# Nanobody against the FeoA-like domain of a *Marispirochaeta* ferrous iron transporter: design review

Target, FeoA-like domain-containing protein: MRHSDGNTMMTLRTPADLRTGRSCRVSALGKGRSFRARMVSLGIRPGAILTVVGGHGAGPRLLQVGPQRVMIGAEMVRHIFVTEEPYNE

Binder at the start, a nanobody: EVQLVESGGGLVQPGGSLRLSCAASGRTFRLDKVGWFRQAPGQEREFVALIDLFGGSTDYSDSAKGRFTISRDNAKNTVYLQMNSLKPEDTGVYFCAARDFSPTLDTYWGQGTQVTVSS

The two are predicted to dock like this:
């Protein structure tokens, strides 16, 4: 069953739900204008590819965003909604 | 499998209130997060509120904070969005989404319920 009308499927997954080494694509950002602006300044915007480099459990995540590595706190990571990219895409 | 049905939408004047319901059925015992999103014509689907069913914590968009409350009925498989002080910009189709706490972390969506705020 399709979850969207031919567009990228939106999910409630976050980078915290992915194993280290996996990549994901940002589908949406939560909260509001200030949070979204902060994430965009780090390169975390809809369509961006993130790779989980480190972190586990309920803690923060270290994410590869382009050439940069960014530590995102646990509370903030909950508002980065993603879809998992196929391996080696 | 999980099925979600939203209800409670309608036409309301600015300043009014509505309570949306998201009733879940099927294999609901592993749902760990339920959220509300909204979409106006020609716009991307926008986050509104999220509740963690295991810990009870809630999160809101900036536009919803202070006006909307997400909650659940402990006796039912139902999540609510109480919307107060409604504004015309709140107009849109409101969708419920639920995440299955399984290895695939599947997300299920309802069909949506229309909310129209107009004088």
């Amino acid at each position: 069953m399709r979850h969207s009308d031919g567009n990228t499927m939106m999910t409630l997954r976050t980078p915290a739900d992915l194993r280290t080494g996996r990549s994901c694509r940002v589908s949406a950002l939560g909260k509001g204008r200030s949070f979204r602006a902060r994430m965009v300044s780090l390169g975390i915007r809809p369509g961006a590819i993130l790779t989980v480099v480190g972190g586990h459990g309920a803690g923060p995540r270290l994410l590869q965003v382009g050439p940069q590595r960014v530590m995102i706190g646990a509370e903030m990571v909950r508002h980065i909604f993603v879809t998992e990219e196929p391996y080696n895409e | 499998e999980v099925q979600l049905v939203e209800s409670g939408g309608g036409l309301v004047q600015p300043g009014g209130s509505l309570r949306l319901s998201c009733a879940a059925s099927g294999r609901t015992f592993r749902l760990d997060k339920v959220g509300w999103f909204r979409q106006a014509p020609g716009q991307e689907r926008e986050f509104v509120a999220l509740i963690d069913l295991f810990g009870g914590s809630t999160d809101y968009s900036d536009s919803a904070k202070g006006r909307f409350t997400i909650s659940r009925d402990n006796a039912k498989n139902t999540v609510y969005l109480q919307m107060n002080s409604l504004k015309p910009e709140d107009t849109g189709v409101y969708f419920c989404a639920a995440r299955d706490f399984s290895p695939t972390l599947d997300t299920y969506w309802g069909q949506g319920t229309q909310v129209t705020v107009s004088s």

Every structure, gain, loss and neutral effect reported here is a computational estimate, not a measurement. Residues are numbered sequentially along each chain as shown, not by an antibody scheme.

The site on the target centred on the loop M10 to T14, with D17 on a neighbouring helix. A second loop, G30 to G32, lay beside it, and R78, H79 and F81 completed the surface. It was a mixed site: M10, L12 and F81 were hydrophobic, R13, K31 and R78 were positive, and D17 was negative.

In the starting model, binder framework residues F37, F47 and W109 covered M10, L12, G30, H79 and F81 on the target. L50 in CDR2 and A97 in CDR3 lay against target L12. Binder R99 paired with target D17, and binder D59 paired with target R78 while sitting near the like-charged E75. Binder D62 met K31 backbone to backbone. L105 rested on target R13 and D17, and the T107 side chain hydrogen-bonded to the backbone of target L12. This was the first reference.

## 1. S57W and T107L

Status of S57W with T107L: predicted affinity diminished versus the reference, which was kept. S57, in CDR2, had only grazed target R78. T107, in CDR3, had rested on target T11 and hydrogen-bonded to the backbone of L12. The mutant could not be placed reliably, so its new contacts were unknown. Leucine cannot make a side-chain hydrogen bond, which may have been part of the cost, but the tryptophan was not tested separately.

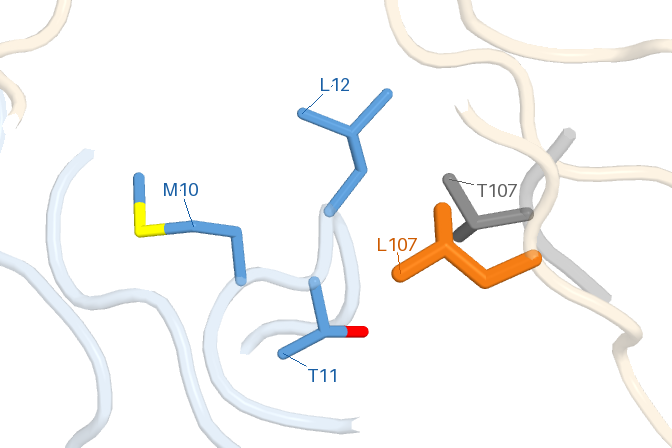
T107L beside target residues M10, T11 and L12, with the old side chain in gray, the new one in orange and the target's residues in blue. Throughout, dashed lines are the polar contacts of just the one model drawn; the discussion ignores those that don't recur across predictions.

## 2. K33V and L105Q

Scored the K33V and L105Q mutant; predicted verdict, strongly detrimental. The reference stood. K33, in CDR1, had made slight contact with target L12, while L105, in CDR3, had lain against target R13 and D17. No trustworthy placement emerged for the mutant. Valine suits a hydrophobic neighbour and glutamine can hydrogen-bond, so side-chain character alone did not explain the size of the drop.

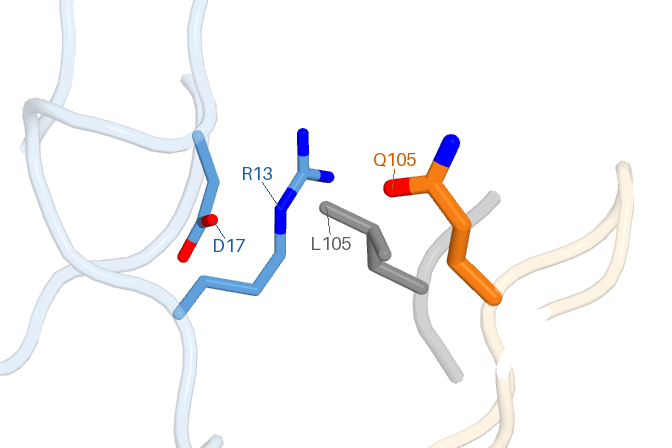
L105Q, laid onto the earlier design's pose, with target residues R13 and D17.

## 3. R99L and T104I

Under R99L and T104I, the predicted affinity moved sharply downward, and the reference was unchanged. Both residues belong to CDR3. R99 had covered target L12 and formed a salt bridge with D17; T104 had only brushed target R13. The mutant's position on the target was too uncertain to read. Leucine cannot pair with D17, so losing that charge partner was a plausible contribution, though T104I changed at the same time.

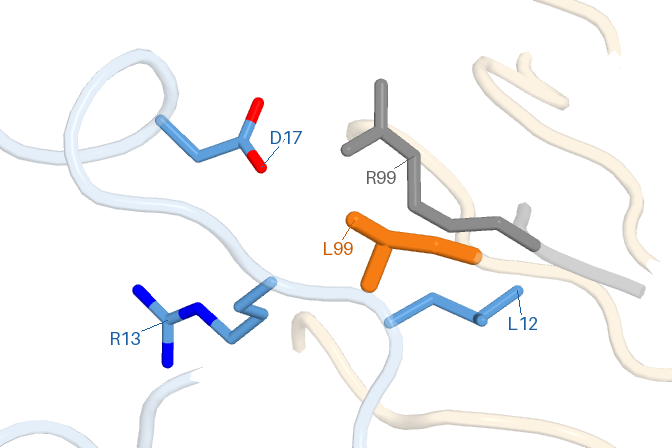
R99L with target residues L12, R13 and D17.

## 4. L50R and L105Q

For the L50R and L105Q mutant, the predicted strength of binding grew, and it became the new reference. In CDR2, L50 had rested on target L12; R50 instead lay against R78 and hydrogen-bonded to its backbone, despite the two like charges. In CDR3, Q105 kept contact with target R13 and added a hydrogen bond to it, but gave up L105's contact with D17. Elsewhere, binder R45 reached target M10, and binder D62 gained a salt bridge with K31. The new polar contacts probably helped, but the two mutations could not be ranked against each other.

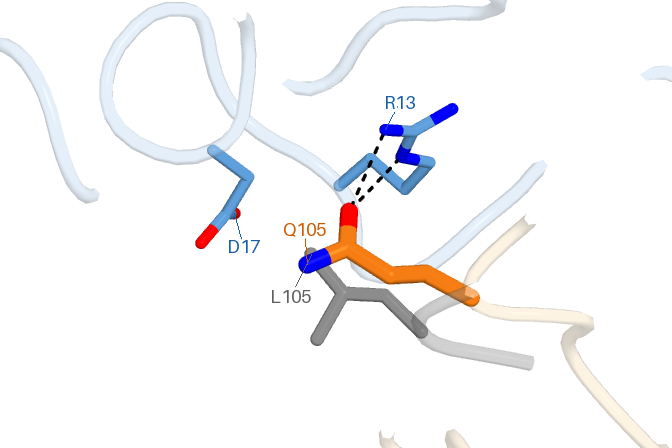
L105Q with target residues R13 and D17.

## 5. D59P and A98I

Status of D59P with A98I: predicted affinity greatly diminished versus the reference, which was retained. D59, in CDR2, had held a salt bridge with target R78. A98, in CDR3, had touched target L12 only lightly. The model gave no dependable arrangement for the mutant. Proline has no charge to offer R78, a likely cost, although the larger isoleucine may also have contributed.

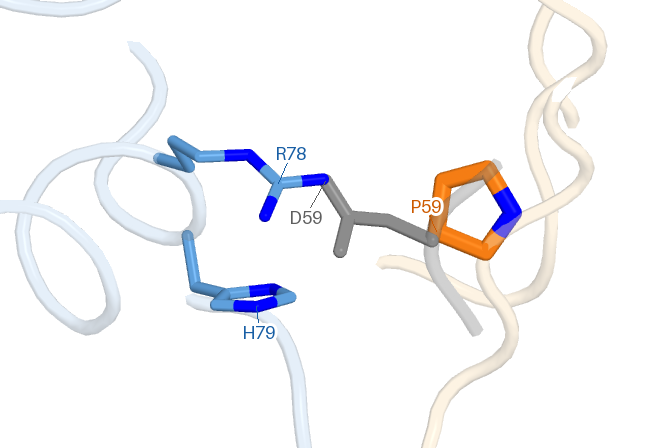
D59P with target residues R78 and H79.

## 6. G35L and A97T

Scored the G35L and A97T mutant; predicted verdict, strongly detrimental. The reference carried on. G35, in CDR1, and A97, in CDR3, were both small residues facing target L12, the first in slight contact and the second pressed against it. How the mutant sat on the target could not be resolved. Both replacements were larger, so crowding was a reasonable suspicion, but neither was isolated.

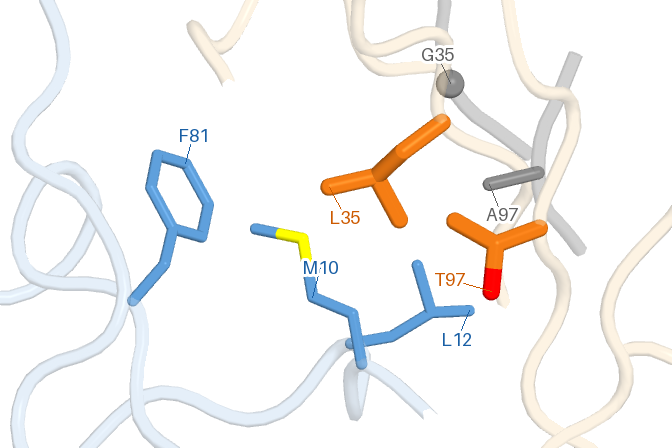
A97T and G35L with target residues M10, L12 and F81.

## 7. G35D and R50K

Under G35D and R50K, the predicted affinity moved far downward, leaving the reference in place. G35 had sat lightly by target L12, while R50 had lain against target R78 and hydrogen-bonded to its backbone. The mutant's contacts were not reliably modelled. Lysine preserved the positive charge at position 50, so charge loss there could not be the explanation. Aspartate brought both bulk and charge beside a hydrophobic residue, a plausible penalty.

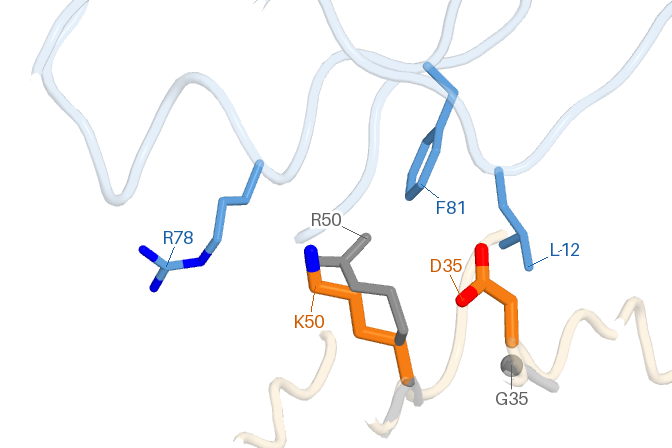
R50K and G35D, laid onto the earlier design's pose, with target residues L12, R78 and F81.

## 8. T104Y and T107Y

For the T104Y and T107Y mutant, the predicted strength of binding shrank greatly, so the reference remained. In CDR3, T104 had barely reached target R13. T107 had rested on target T11 and hydrogen-bonded to the backbone of L12. No secure placement was available for the mutant. Tyrosine keeps a hydroxyl but is much larger than threonine, so size was the likelier problem, at one position or both.

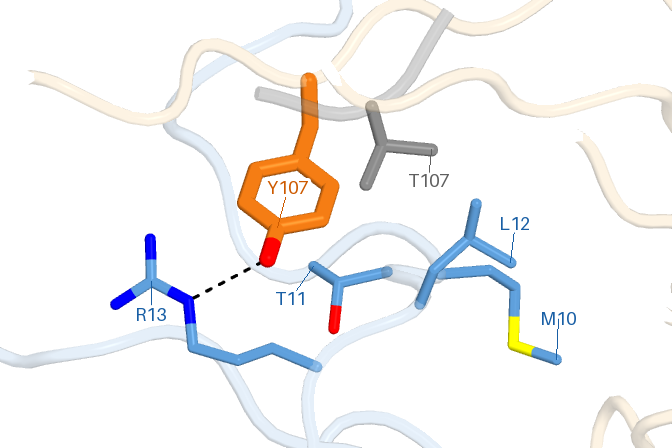
T107Y with target residues M10, T11, L12 and R13.

## 9. R99K and P103Q

Status of R99K with P103Q: predicted affinity greatly diminished versus the reference, which did not change. R99 had covered target L12 and paired with D17, while P103, also in CDR3, had only skimmed target R13. The model could not settle the mutant on the site. Because lysine is also positive, loss of charge did not explain the result, and the contacts offered no clear alternative.

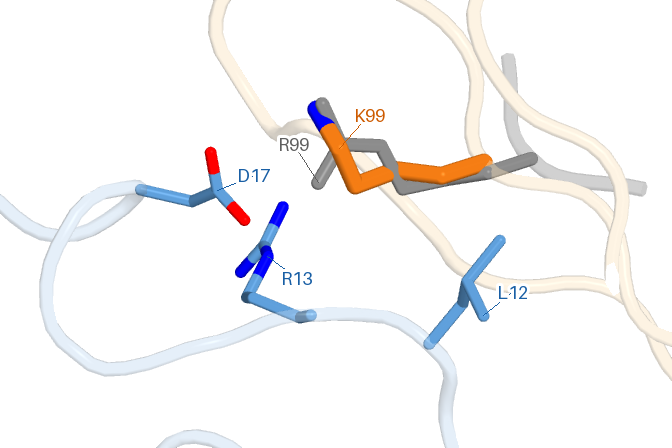
R99K with target residues L12, R13 and D17.

## 10. R99I and T104R

Scored the R99I and T104R mutant; predicted verdict, beneficial. It became the reference. I99 gave up the salt bridge with target D17 but lay against both L12 and R13. R104, like T104 before it, made only marginal contact with R13. Elsewhere, binder K33 formed a salt bridge with D17, R50 reached L12, and T107 hydrogen-bonded to T11. K33 may have compensated for the charge lost at position 99, but the separate effects of R99I and T104R were unknown.

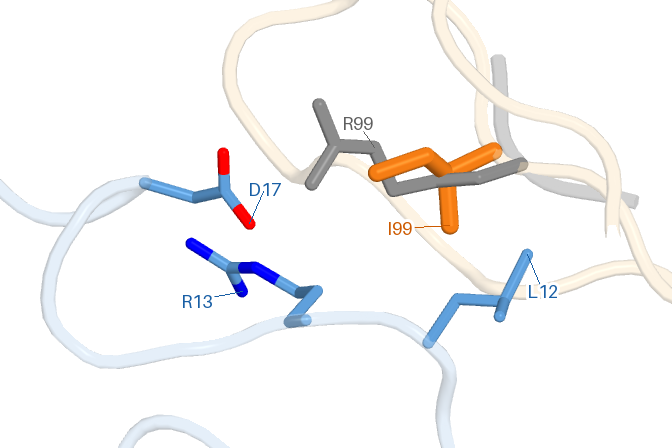
R99I with target residues L12, R13 and D17.

## 11. K33V and I99R

Under K33V and I99R, the predicted affinity moved upward, and this mutant became the reference. In CDR1, V33 exchanged K33's salt bridge with target D17 for contact with L12. In CDR3, R99 restored the pairing with D17, stayed against L12 and hydrogen-bonded to its backbone. T107 also settled on L12 but lost its hydrogen bond to T11, while R50 drew away from L12 and D59 kept less contact with R78. The likely benefit was a hydrophobic residue facing L12 with arginine again facing D17, an effect of the pair rather than of either mutation alone.

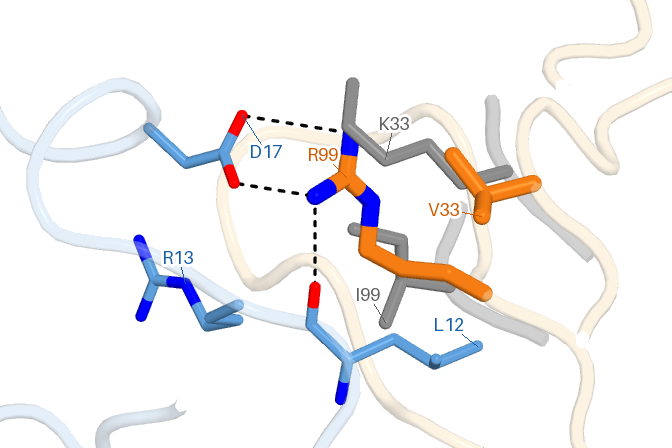
I99R and K33V with target residues L12, R13 and D17.

## 12. T58N and D106N

For the T58N and D106N mutant, the predicted strength of binding persisted at about the same level, and the reference was not replaced. T58, in CDR2, and D106, in CDR3, had no lasting contact with the target, and neither did the new asparagines. A salt bridge appeared between binder E46 and target R36 without a predicted net gain. The lack of direct contact at both positions fitted the neutral result.

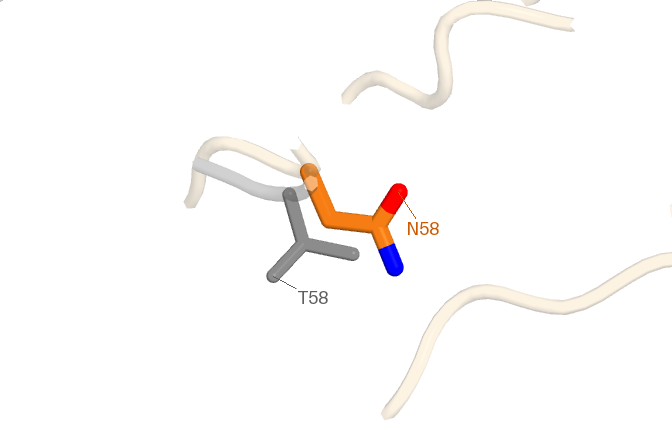
T58N, with no target residue close enough to be drawn.

## 13. A97D and R104L

Status of A97D with R104L: predicted affinity greatly diminished versus the reference, which was kept. A97 had nestled against target L12, while R104 had only grazed target R13. The mutant had no interpretable placement. Aspartate put a charge where a small nonpolar residue had met a leucine, a poor match that may explain much of the loss, although R104L was not tested alone.

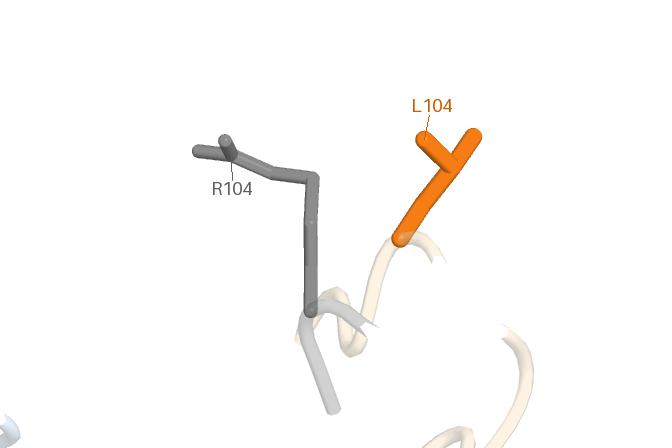
R104L, laid onto the earlier design's pose, with no target residue close enough to be drawn.

## 14. S57P and D59Y

Scored the S57P and D59Y mutant; predicted verdict, detrimental. The reference held. Position 57 had no stable target contact before or after the change. At position 59, the aspartate's salt bridge with target R78 was lost, and tyrosine lay against E75 and R78 instead. Contact without the opposite charge was probably a poorer match for R78, though a separate effect from the proline could not be excluded.

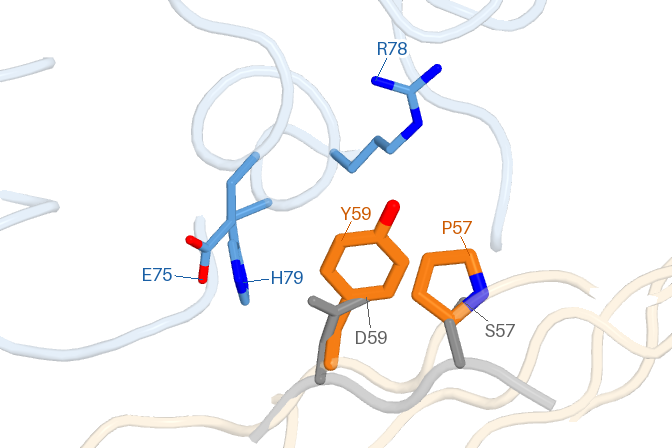
D59Y and S57P with target residues E75, R78 and H79.

## 15. S57N and D59E

Under S57N and D59E, the predicted affinity moved far downward, and the reference stayed. N57 only brushed target R78. E59 kept the salt bridge with R78, touched it more broadly and hydrogen-bonded to H79, but also came near the like-charged E75. That repulsion may have cost something, yet the modelled contacts did not account for so large a drop.

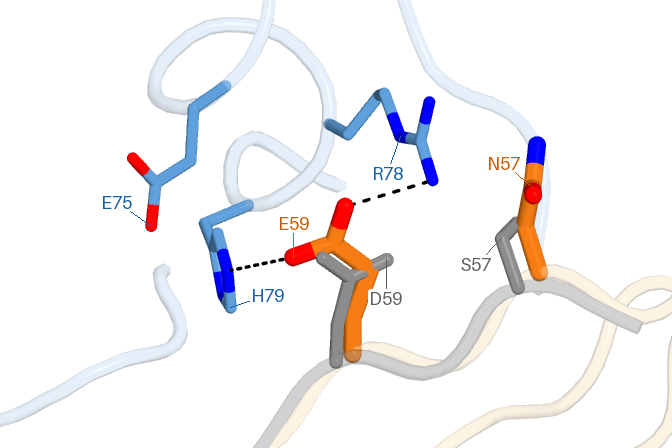
D59E and S57N with target residues E75, R78 and H79.

## 16. R50Q and Q105F

For the R50Q and Q105F mutant, the predicted strength of binding shrank greatly, and the reference was retained. By this stage R50 made only light contact with target T14, R78 and F81, while Q105 rested on R13 and hydrogen-bonded to it. The mutant's pose was not dependable. Phenylalanine cannot replace that side-chain hydrogen bond, a possible reason for the loss, but R50Q also removed a charge.

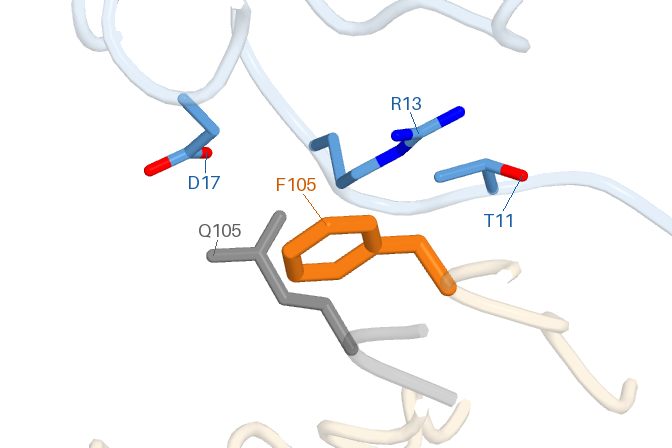
Q105F with target residues T11, R13 and D17.

## 17. G35S and S57V

Status of G35S with S57V: predicted affinity greatly diminished versus the reference, which was unchanged. G35 had been in slight contact with target L12, and S57 had held no steady contact. The model did not define where the mutant sat. Even serine is larger than glycine, so limited room at position 35 was a plausible cause, with S57V still a confounding change.

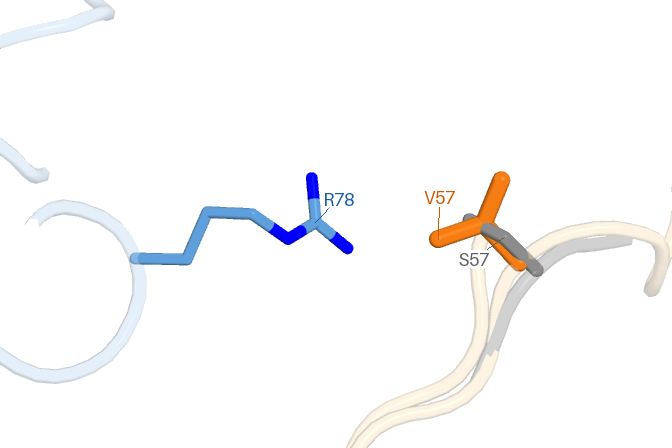
S57V, laid onto the earlier design's pose, with target residue R78.

## 18. R50A and R99F

Scored the R50A and R99F mutant; predicted verdict, strongly detrimental. The reference remained. R50 had touched target T14, R78 and F81 lightly. R99 had paired with D17, covered L12 and hydrogen-bonded to its backbone. No reliable interface was modelled for the mutant. Phenylalanine could not pair with D17, and V33 offered no substitute charge, which probably hurt; the share due to R50A was unknown.

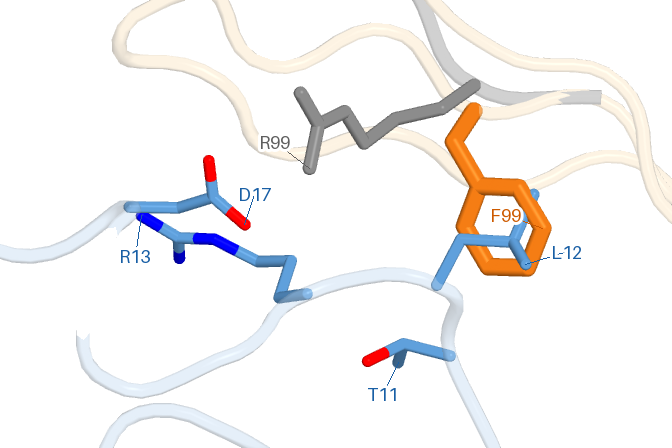
R99F, laid onto the earlier design's pose, with target residues T11, L12, R13 and D17.

## 19. P103K and R104E

Under P103K and R104E, the predicted affinity moved far downward, and the reference was not replaced. P103 had skimmed target R13, but K103 found no stable partner. E104, like R104, only just reached R13, even though its charge was now opposite. Binder D62 gained a hydrogen bond to the backbone of target G32. These contacts did not explain the loss.

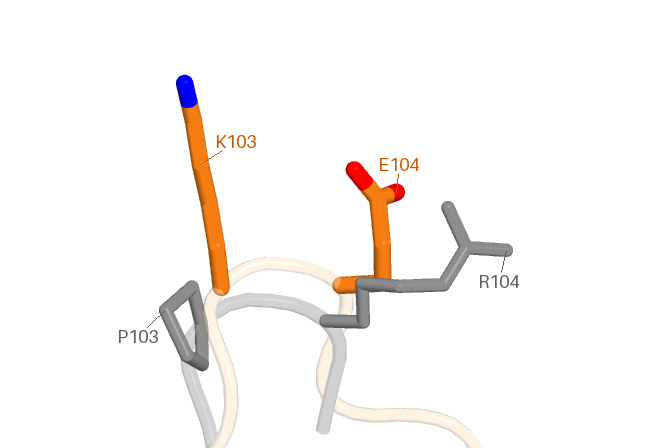
R104E and P103K, with no target residue close enough to be drawn.

## The final design and what the target wants

The overall best was the K33V and I99R mutant from trial 11, predicted to be far better than the start. It differed from the start by K33V, L50R, T104R and L105Q, with R99 back to its original identity. Its modelled interface carried moderate confidence.

Final design: EVQLVESGGGLVQPGGSLRLSCAASGRTFRLDVVGWFRQAPGQEREFVARIDLFGGSTDYSDSAKGRFTISRDNAKNTVYLQMNSLKPEDTGVYFCAARDFSPRQDTYWGQGTQVTVSS

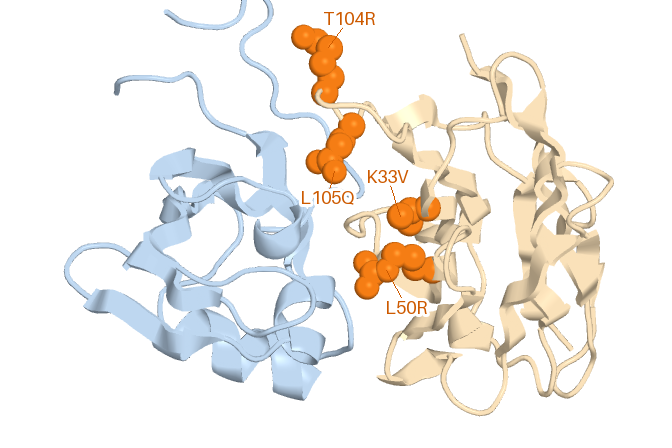
The whole final complex, with the target in pale blue, the binder in pale orange and the side chains that differ from the start as orange spheres.

The predictions favored a binder that covered the target's hydrophobic patch and answered the charges around it. F37, F47 and W109 supplied aromatic cover over M10, L12, G30, H79 and F81. They were never varied, so their value was inferred from contacts alone. V33 added a hydrophobic contact with L12, but K33V was favored only alongside I99R, and it had failed earlier beside L105Q.

Position 99 favored arginine, which could reach L12 and pair with D17. Lysine, leucine and phenylalanine fared far worse in their pairings. Isoleucine was tolerated when K33 could meet D17, so the lesson is to keep a positive partner for D17, preferably arginine at 99.

At 59, aspartate was the safest choice opposite R78. Proline, tyrosine and even glutamate all lost ground, always with a second mutation present. D62 and S61 covered K31, and D62 also paired with it, but neither was tested by mutation.

Q105 suited R13 through a side-chain hydrogen bond, and T107 suited the backbone of L12. Leucine and tyrosine at 107 both fared worse, favoring a residue that is small and polar. R50 was part of a favored pair, and lysine, glutamine and alanine there all accompanied large losses, but its own contribution was never isolated.

The predictions advised against enlarging G35 or A97, where every replacement accompanied a large loss, and against placing a charge beside L12 at either position. Position 104 was less clear: arginine was carried forward with only marginal contact, so its benefit remained uncertain. T58 and D106 appeared tolerant of asparagine and offered little direct leverage.